The target is a GNAT family N-acetyltransferase from the Terrabacteria group.

Target sequence: MLENIIPDRCFMLLTDDSGTVLACGLGVLEGEYLGLFNIVTQEKFRNQGYGAKLIKNLLHWGKENGAKNSYL

Starting antibody Fv, numbered sequentially along each chain: VH: QVQLEQSGAEVKKPGSSVKVSCKASGPTSTSNYVSWVRQAPGQGLEWMGRINLRSGITNYAQKFQGRVTFTADKSTATSYMELRSLKSEDTAVYYCARAPNYYYSVALTVWGLGTTVTVSS VL: DIVMTQSPLSLPVIPGEPASISCRSSQSKKKLKFHFGFDWYLQKPGQSPQLLIYLISNRASGVPDRFSGSGSGTDFTLTISRVEAEDVGVYYCLQAEQFPILTFGGGTKLEIK

Predicted starting complex, target first:
Amino acid sequence: MLENIIPDRCFMLLTDDSGTVLACGLGVLEGEYLGLFNIVTQEKFRNQGYGAKLIKNLLHWGKENGAKNSYL
Amino acid sequence: QVQLEQSGAEVKKPGSSVKVSCKASGPTSTSNYVSWVRQAPGQGLEWMGRINLRSGITNYAQKFQGRVTFTADKSTATSYMELRSLKSEDTAVYYCARAPNYYYSVALTVWGLGTTVTVSS
Amino acid sequence: DIVMTQSPLSLPVIPGEPASISCRSSQSKKKLKFHFGFDWYLQKPGQSPQLLIYLISNRASGVPDRFSGSGSGTDFTLTISRVEAEDVGVYYCLQAEQFPILTFGGGTKLEIK
Repeated sequence: MLENIIPDRCFMLLTDDSGTVLACGLGVLEGEYLGLFNIVTQEKFRNQGYGAKLIKNLLHWGKENGAKNSYL
Repeated sequence: QVQLEQSGAEVKKPGSSVKVSCKASGPTSTSNYVSWVRQAPGQGLEWMGRINLRSGITNYAQKFQGRVTFTADKSTATSYMELRSLKSEDTAVYYCARAPNYYYSVALTVWGLGTTVTVSS
Repeated sequence: DIVMTQSPLSLPVIPGEPASISCRSSQSKKKLKFHFGFDWYLQKPGQSPQLLIYLISNRASGVPDRFSGSGSGTDFTLTISRVEAEDVGVYYCLQAEQFPILTFGGGTKLEIK
């Protein structure tokens, strides 16, 4: 990637109100395309919708920053 | 090592405007975000907002909404902060700061040396 | 919206002894929270701020291992295991809890007794 053409990145954590990390993930925005990477829900907390909530917030971040398309 | 070069000190009268520049130089890739932070004499750091140099999208802290405008010129790697309707309480050092693109955070690893703006009658 | 409260406001220490600085968020009652970072910065006298800790507990390049960060929820702590004279300055926390808005704490002045 050329040095002066740099994708935006967002590393996001989802926690409960006690600070326990439930999920994390990375959004990478290149042009109008948002890529989602390393979406991880802790094994203990899987299947409770936390991954989906994190993805929704990364998509929102992407839209606020000019994304028009997304992929995983 | 990347450097952020800021424009020189300014003395302004109340009611006027100031425009501070921040130019990136040196070998690095930084994120597209430039944050602006000010510090009044004897006071703490105050985040004013940021601009994404790629998209031009700006986010301003509520306190400054309506009084501040961030702009950028990609061809010169320079960003600008303009603060209007200056008051004496706007006397401060104004910093620009950036995160490196390869870190997985919004951490501000690179700071300018600051631009002193003095507002006095 | 978010207020970051640091304590203590002033922290006089004897060189060689530990120091601890805390930062607390005035958080909303949301049960689930999204975080984009939590950092600690040091501003030495006459200098620009410099990053010490990012993402709660990660030391920035060149930061001595006597500095450590921890925390969860709304409470975050910076610990210096043995304070040295060069550690004097004002420490600030920074949080990105309301992305894209960042919020600094009010600062903690560390000084030598």

All structures and changes in binding described here are computed, not measured.

The first round makes heavy-chain N101G in CDR-H3, where the asparagine rests against target Ile6. Introducing it is predicted to leave affinity about the same, so the starting design remains the parent sequence. The glycine variant cannot be placed with confidence, but the asparagine's contact seems dispensable at this stage.

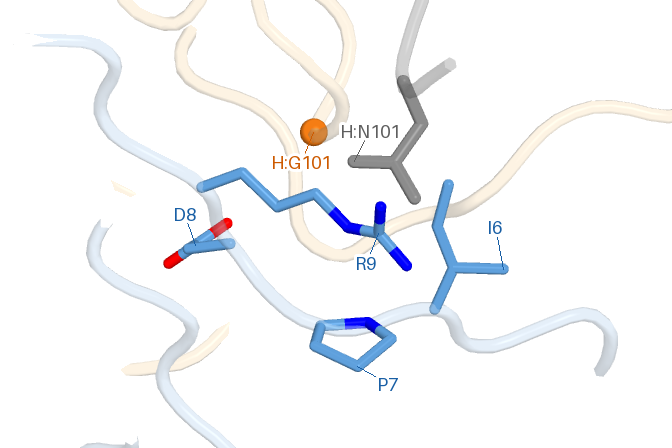
Heavy-chain N101G near target Ile6, Pro7, Asp8 and Arg9, with the old side chain gray, the new one orange and target residues blue. Dashes in these pictures mark polar contacts in a single prediction; the description keeps to bonds found in a majority of the models.

Next, heavy-chain T28Y joins light-chain K33R. Thr28 grazes target Glu3, while Lys33 lies against target Asp17 and pairs its backbone with target Thr15. The combined change is computed to be neutral for binding and is not kept. No reliable pose emerges, though arginine would preserve the charge, and backbone pairing needs no particular side chain.

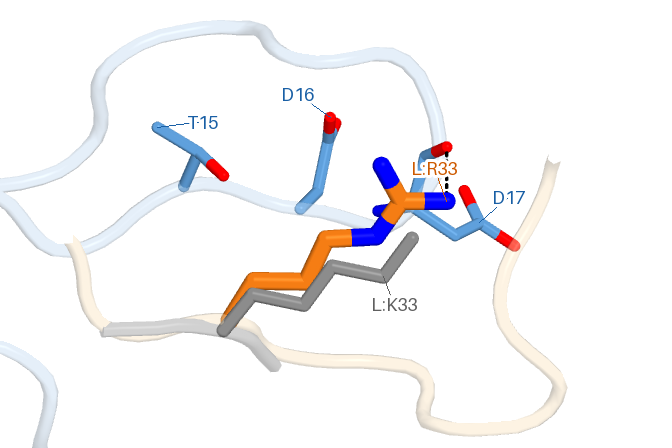
Light-chain K33R beside target Thr15, Asp16 and Asp17.

Heavy-chain N32D/Y104K replaces an asparagine that hydrogen-bonds to target Asp8 and the Ile6 backbone, and a tyrosine that leans on target Phe11. The variant is dropped, with weaker predicted binding. Its pose is uncertain. Either an acid beside Asp8 or the loss of aromatic packing could be responsible.

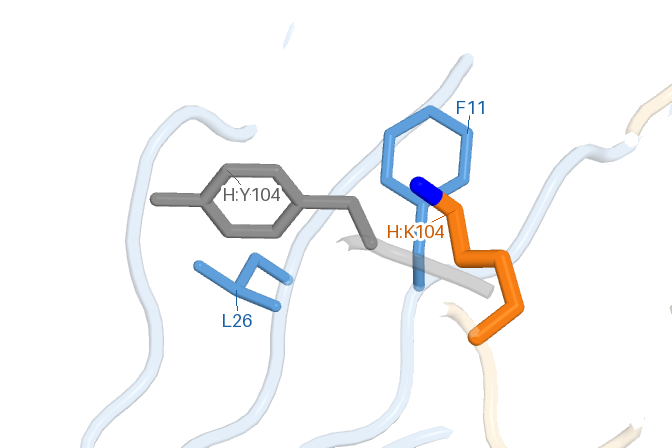
Heavy-chain Y104K near target Phe11 and Leu26, with the variant laid onto the earlier design's pose.

Heavy-chain S55N is tried with light-chain F34Y. Ser55 only brushes target Asn65, while Phe34 sits among target Met12, Leu14, Lys53, Leu54 and Asn57. Here the prediction is that binding is up, and the variant becomes the parent sequence. Asn55 hydrogen-bonds to the Asn65 backbone, and Tyr34 adds a hydrogen bond to Asn57 while retaining Met12 and Leu14. Either new polar contact may account for the gain.

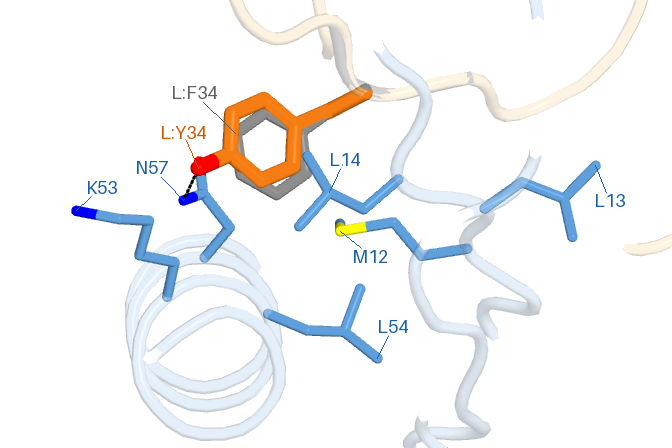
Light-chain F34Y among target Met12, Leu13, Leu14, Lys53, Leu54 and Asn57.

Heavy-chain R54N alters a CDR-H2 arginine that forms a salt bridge with target Asp8, touches Asn4 and Leu29, and hydrogen-bonds to the Gly31 and Asn65 backbones. Introducing it lowers predicted affinity, so arginine stays. There is no dependable pose, but a short, neutral amide probably lacks the charge and reach those contacts need.

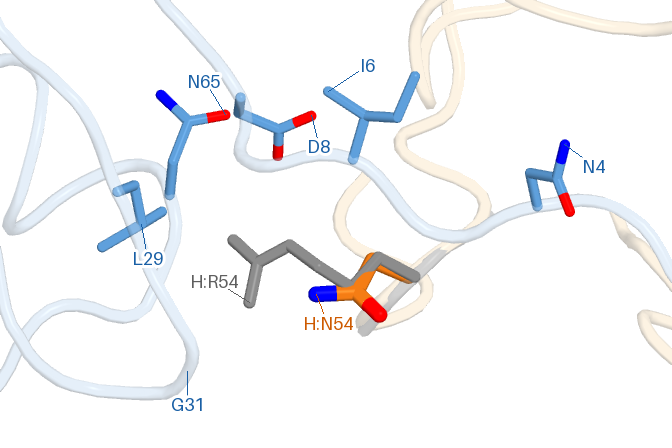
Heavy-chain R54N with target Asn4, Ile6, Asp8, Leu29, Gly31 and Asn65.

In CDR-H3, heavy-chain S105G removes a serine that hydrogen-bonds to the backbone of target Arg9. The change helps modelled binding and is carried forward. Gly105 makes no lasting contact, while light-chain His35 gains packing against target Leu13. Glycine may let the loop settle more comfortably, although the contacts do not establish why.

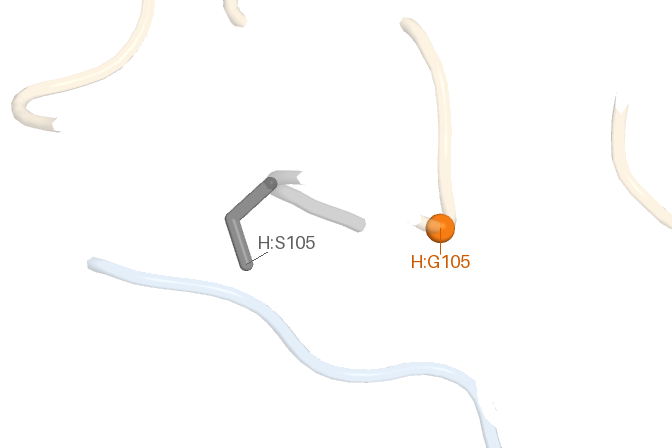
Heavy-chain S105G, with the old binder laid onto the new pose and no target residue close enough to draw.

Light-chain Q98D changes a CDR-L3 glutamine that has no stable contact with the target. This variant is predicted to bind less well and is discarded. The aspartate makes no stable contact either, leaving the loss unexplained.

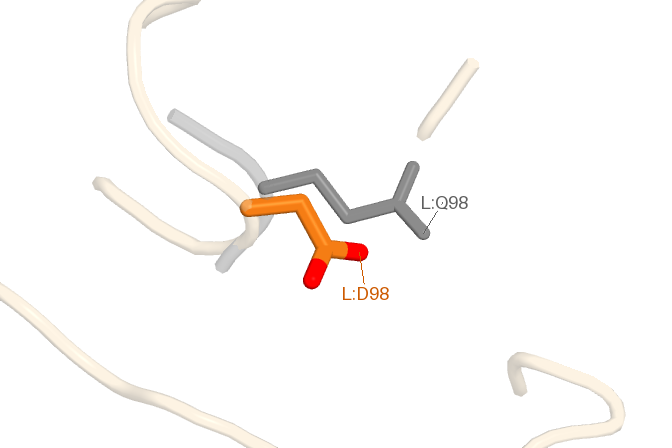
Light-chain Q98D, with no target residue close enough to draw.

Light-chain L32F/Y34S alters CDR-L1, where Leu32 nestles against target Leu14, Tyr50 and Lys53, and Tyr34 covers target Met12, Leu14 and Asn57. Predicted binding is sharply down, and the parent sequence stands. The variant has no trustworthy pose. Phenylalanine may crowd its site, serine may leave the hydrophobic surface uncovered, or both.

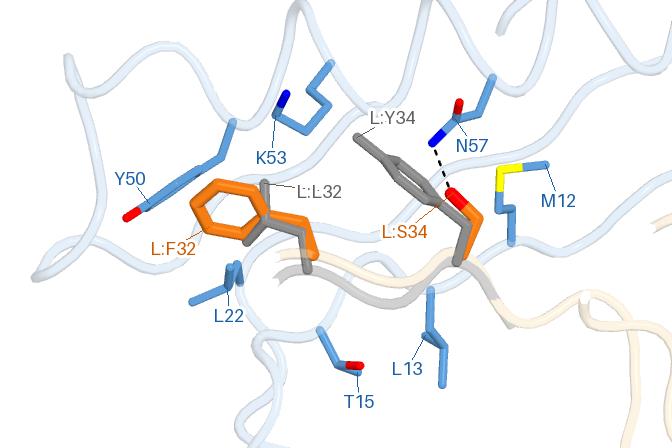
Light-chain L32F/Y34S near target Met12, Leu13, Thr15, Leu22, Tyr50, Lys53 and Asn57.

Heavy-chain Y33K replaces a CDR-H1 tyrosine that hydrogen-bonds to target Asn65. Introducing it raises computed affinity, and it enters the parent sequence. Lys33 forms a salt bridge with target Asp8, the likely source of the gain. Heavy-chain neighbors also shift: Asn101 and Tyr102 gain hydrogen bonds at target Ile6 and Arg9, and Ile57 meets target Glu64, while Asn32 and Arg54 give up some contacts.

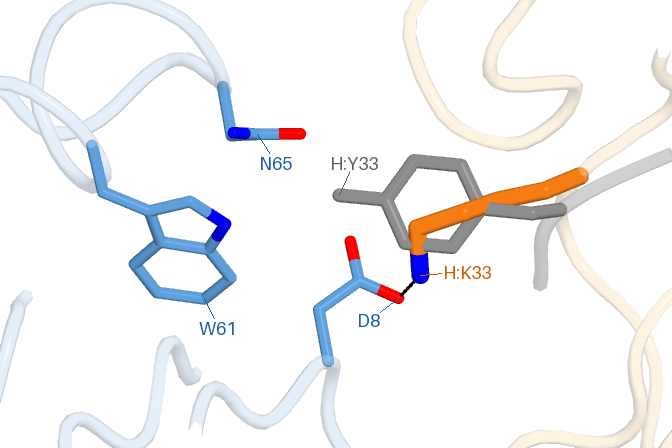
Heavy-chain Y33K with target Asp8, Trp61 and Asn65.

Heavy-chain T28V revisits the threonine that skims target Glu3. The change is neutral for predicted binding and is left behind. Valine only grazes target Leu2, suggesting that this peripheral position contributes little.

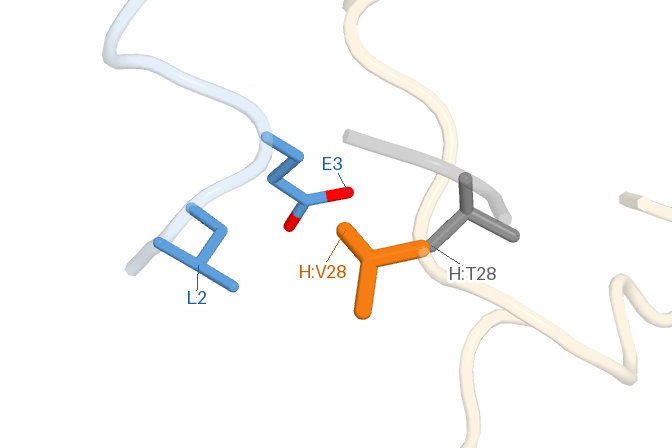
Heavy-chain T28V beside target Leu2 and Glu3.

Heavy-chain Y102T comes with light-chain L55F. Tyr102 touches target Ile6 and hydrogen-bonds through its backbone to target Arg9, while Leu55 contacts target Phe11. The variant is a keeper, with stronger predicted binding. Thr102 preserves the tyrosine's contacts, Phe55 spans target Phe11 and Leu13, and heavy-chain Asn101 gains a hydrogen bond to target Asp8. Broader hydrophobic coverage plausibly helps, but neither change is tested alone.

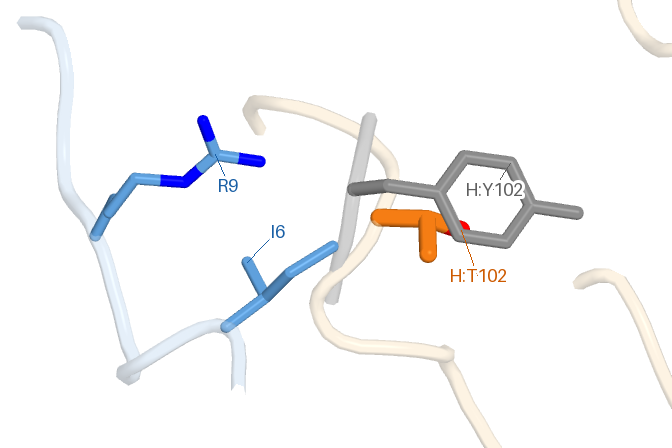
Heavy-chain Y102T beside target Ile6 and Arg9.

The next round combines heavy-chain Y104S with light-chain K33M. Tyr104 lies against target Arg9 and Phe11, and Lys33 pairs its backbone with target Thr15. Computed binding is far down, so neither is retained. Met33 keeps the backbone pairing, but Ser104 barely reaches target Arg9 and Cys10, and heavy-chain Asn101 loses its bond to target Asp8. The missing ring is a likely cause, though the lost lysine charge may also matter.

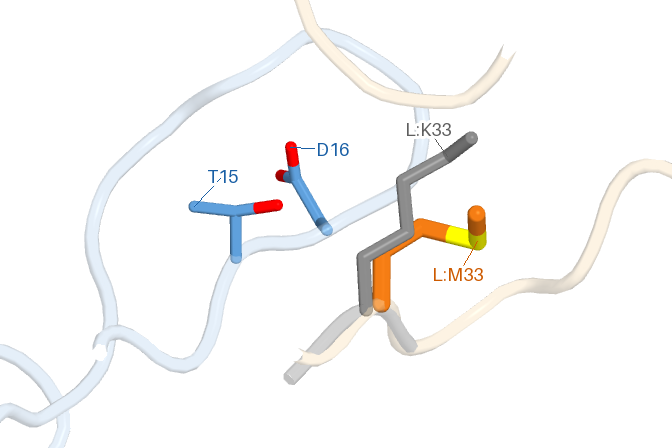
Light-chain K33M beside target Thr15 and Asp16.

Heavy-chain N101M is paired with light-chain Y34F. Asn101 now hydrogen-bonds to target Ile6, Asp8 and Arg9, while Tyr34 contacts target Met12, Leu14, Lys53 and Asn57. Introducing the pair lowers predicted affinity, and it is set aside. Phe34 packs much as tyrosine does, but Met101 lacks the bonds to Ile6 and Asp8, and heavy-chain Thr102 loses its bond to Arg9. This polar network, absent when glycine was tolerated at 101, may now matter, although the tyrosine hydroxyl could too.

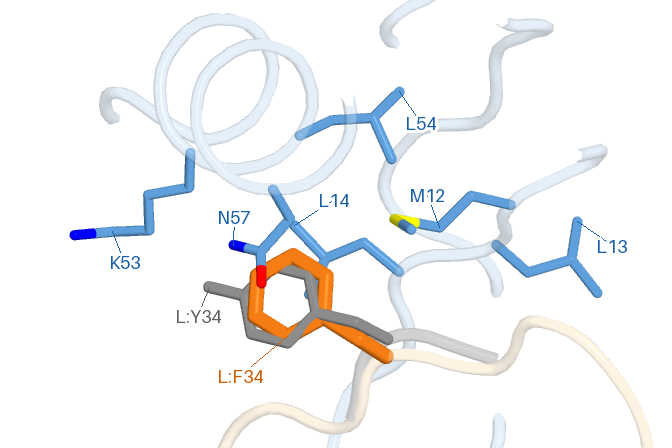
Light-chain Y34F among target Met12, Leu13, Leu14, Lys53, Leu54 and Asn57.

Heavy-chain Y104W enlarges the ring lying against target Arg9 and Phe11. The change hurts modelled binding, so tyrosine remains. Tryptophan keeps those contacts and also reaches target Leu26. The contacts alone do not explain the loss, though the bulkier ring may fit less comfortably.

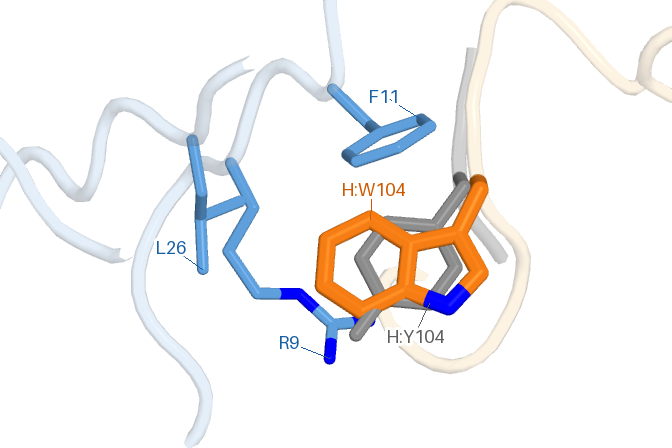
Heavy-chain Y104W with target Arg9, Phe11 and Leu26.

Light-chain L32I substitutes an isomer for the leucine lodged against target Leu14, Tyr50 and Lys53. The variant is dropped, with far weaker predicted binding. Isoleucine retains only Leu14, and heavy-chain Lys33 and Asn101 lose their bonds to target Asp8. Branching nearer the backbone probably spoils the fit against the target helix and shifts the wider interface.

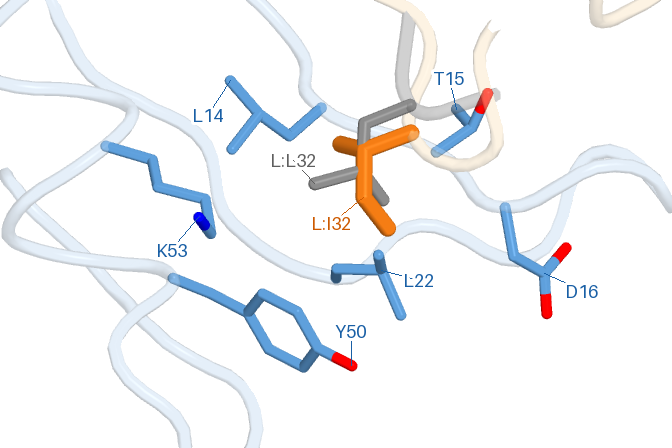
Light-chain L32I near target Leu14, Thr15, Asp16, Leu22, Tyr50 and Lys53.

Heavy-chain R54S accompanies light-chain K30W. Arg54 by now only brushes target Asp8, as Lys30 does target Asp17. Predicted binding is steeply down, and the parent sequence is unchanged. Ser54 makes no lasting contact, and Trp30 just grazes Asp17. Such slight contacts explain little, but each change removes a positive charge near a target aspartate, which may weaken longer-range attraction.

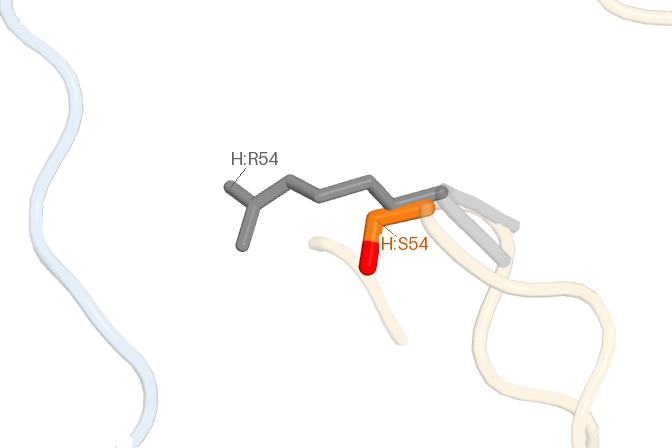
Heavy-chain R54S, with the old binder laid onto the new pose and no target residue close enough to draw.

The best design carries heavy-chain Y33K/S55N/Y102T/S105G and light-chain F34Y/L55F. It has a confidently modelled interface and is predicted to bind far better than the starting design.

Its sequence: VH: QVQLEQSGAEVKKPGSSVKVSCKASGPTSTSNKVSWVRQAPGQGLEWMGRINLRNGITNYAQKFQGRVTFTADKSTATSYMELRSLKSEDTAVYYCARAPNTYYGVALTVWGLGTTVTVSS VL: DIVMTQSPLSLPVIPGEPASISCRSSQSKKKLKYHFGFDWYLQKPGQSPQLLIYFISNRASGVPDRFSGSGSGTDFTLTISRVEAEDVGVYYCLQAEQFPILTFGGGTKLEIK

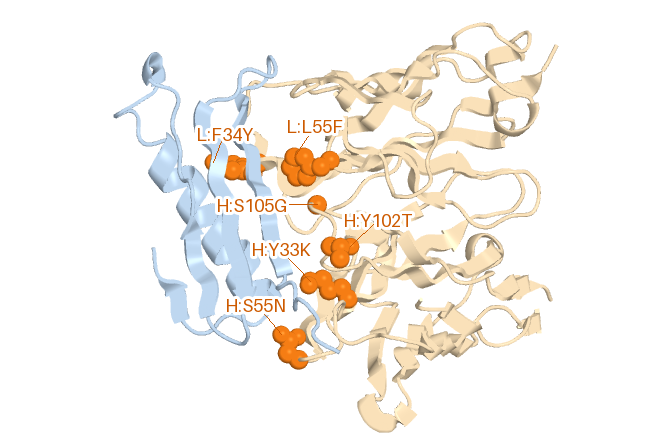
The whole final complex, with the target pale blue, the binder pale orange and side chains that differ from the start as orange spheres.

Against this target, the predictions favor closely fitted hydrophobic side chains along the strand from Phe11 to Leu14 and the neighboring helix. Light-chain position 32 prefers leucine against target Tyr50 and Lys53. Aromatic rings suit light-chain positions 34 and 55 and heavy-chain position 104, where tyrosine outperforms tryptophan. Light-chain Lys33 and His35 pair their backbones with the target strand, and light-chain Phe99 covers target Trp61.

Around target Asp8, the predictions favor positive charge and hydrogen-bond donors, supplied by heavy-chain Lys33, Arg54 and Asn101, with glycine at heavy-chain position 105. Polar heavy-chain Arg50, Asn55 and Asn59 meet target Asn65 and Glu64. The changes that appear best avoided are reshaping light-chain Leu32, trading interface rings for small or charged side chains, removing positive charge near the target's aspartates, and placing aspartate at light-chain position 98.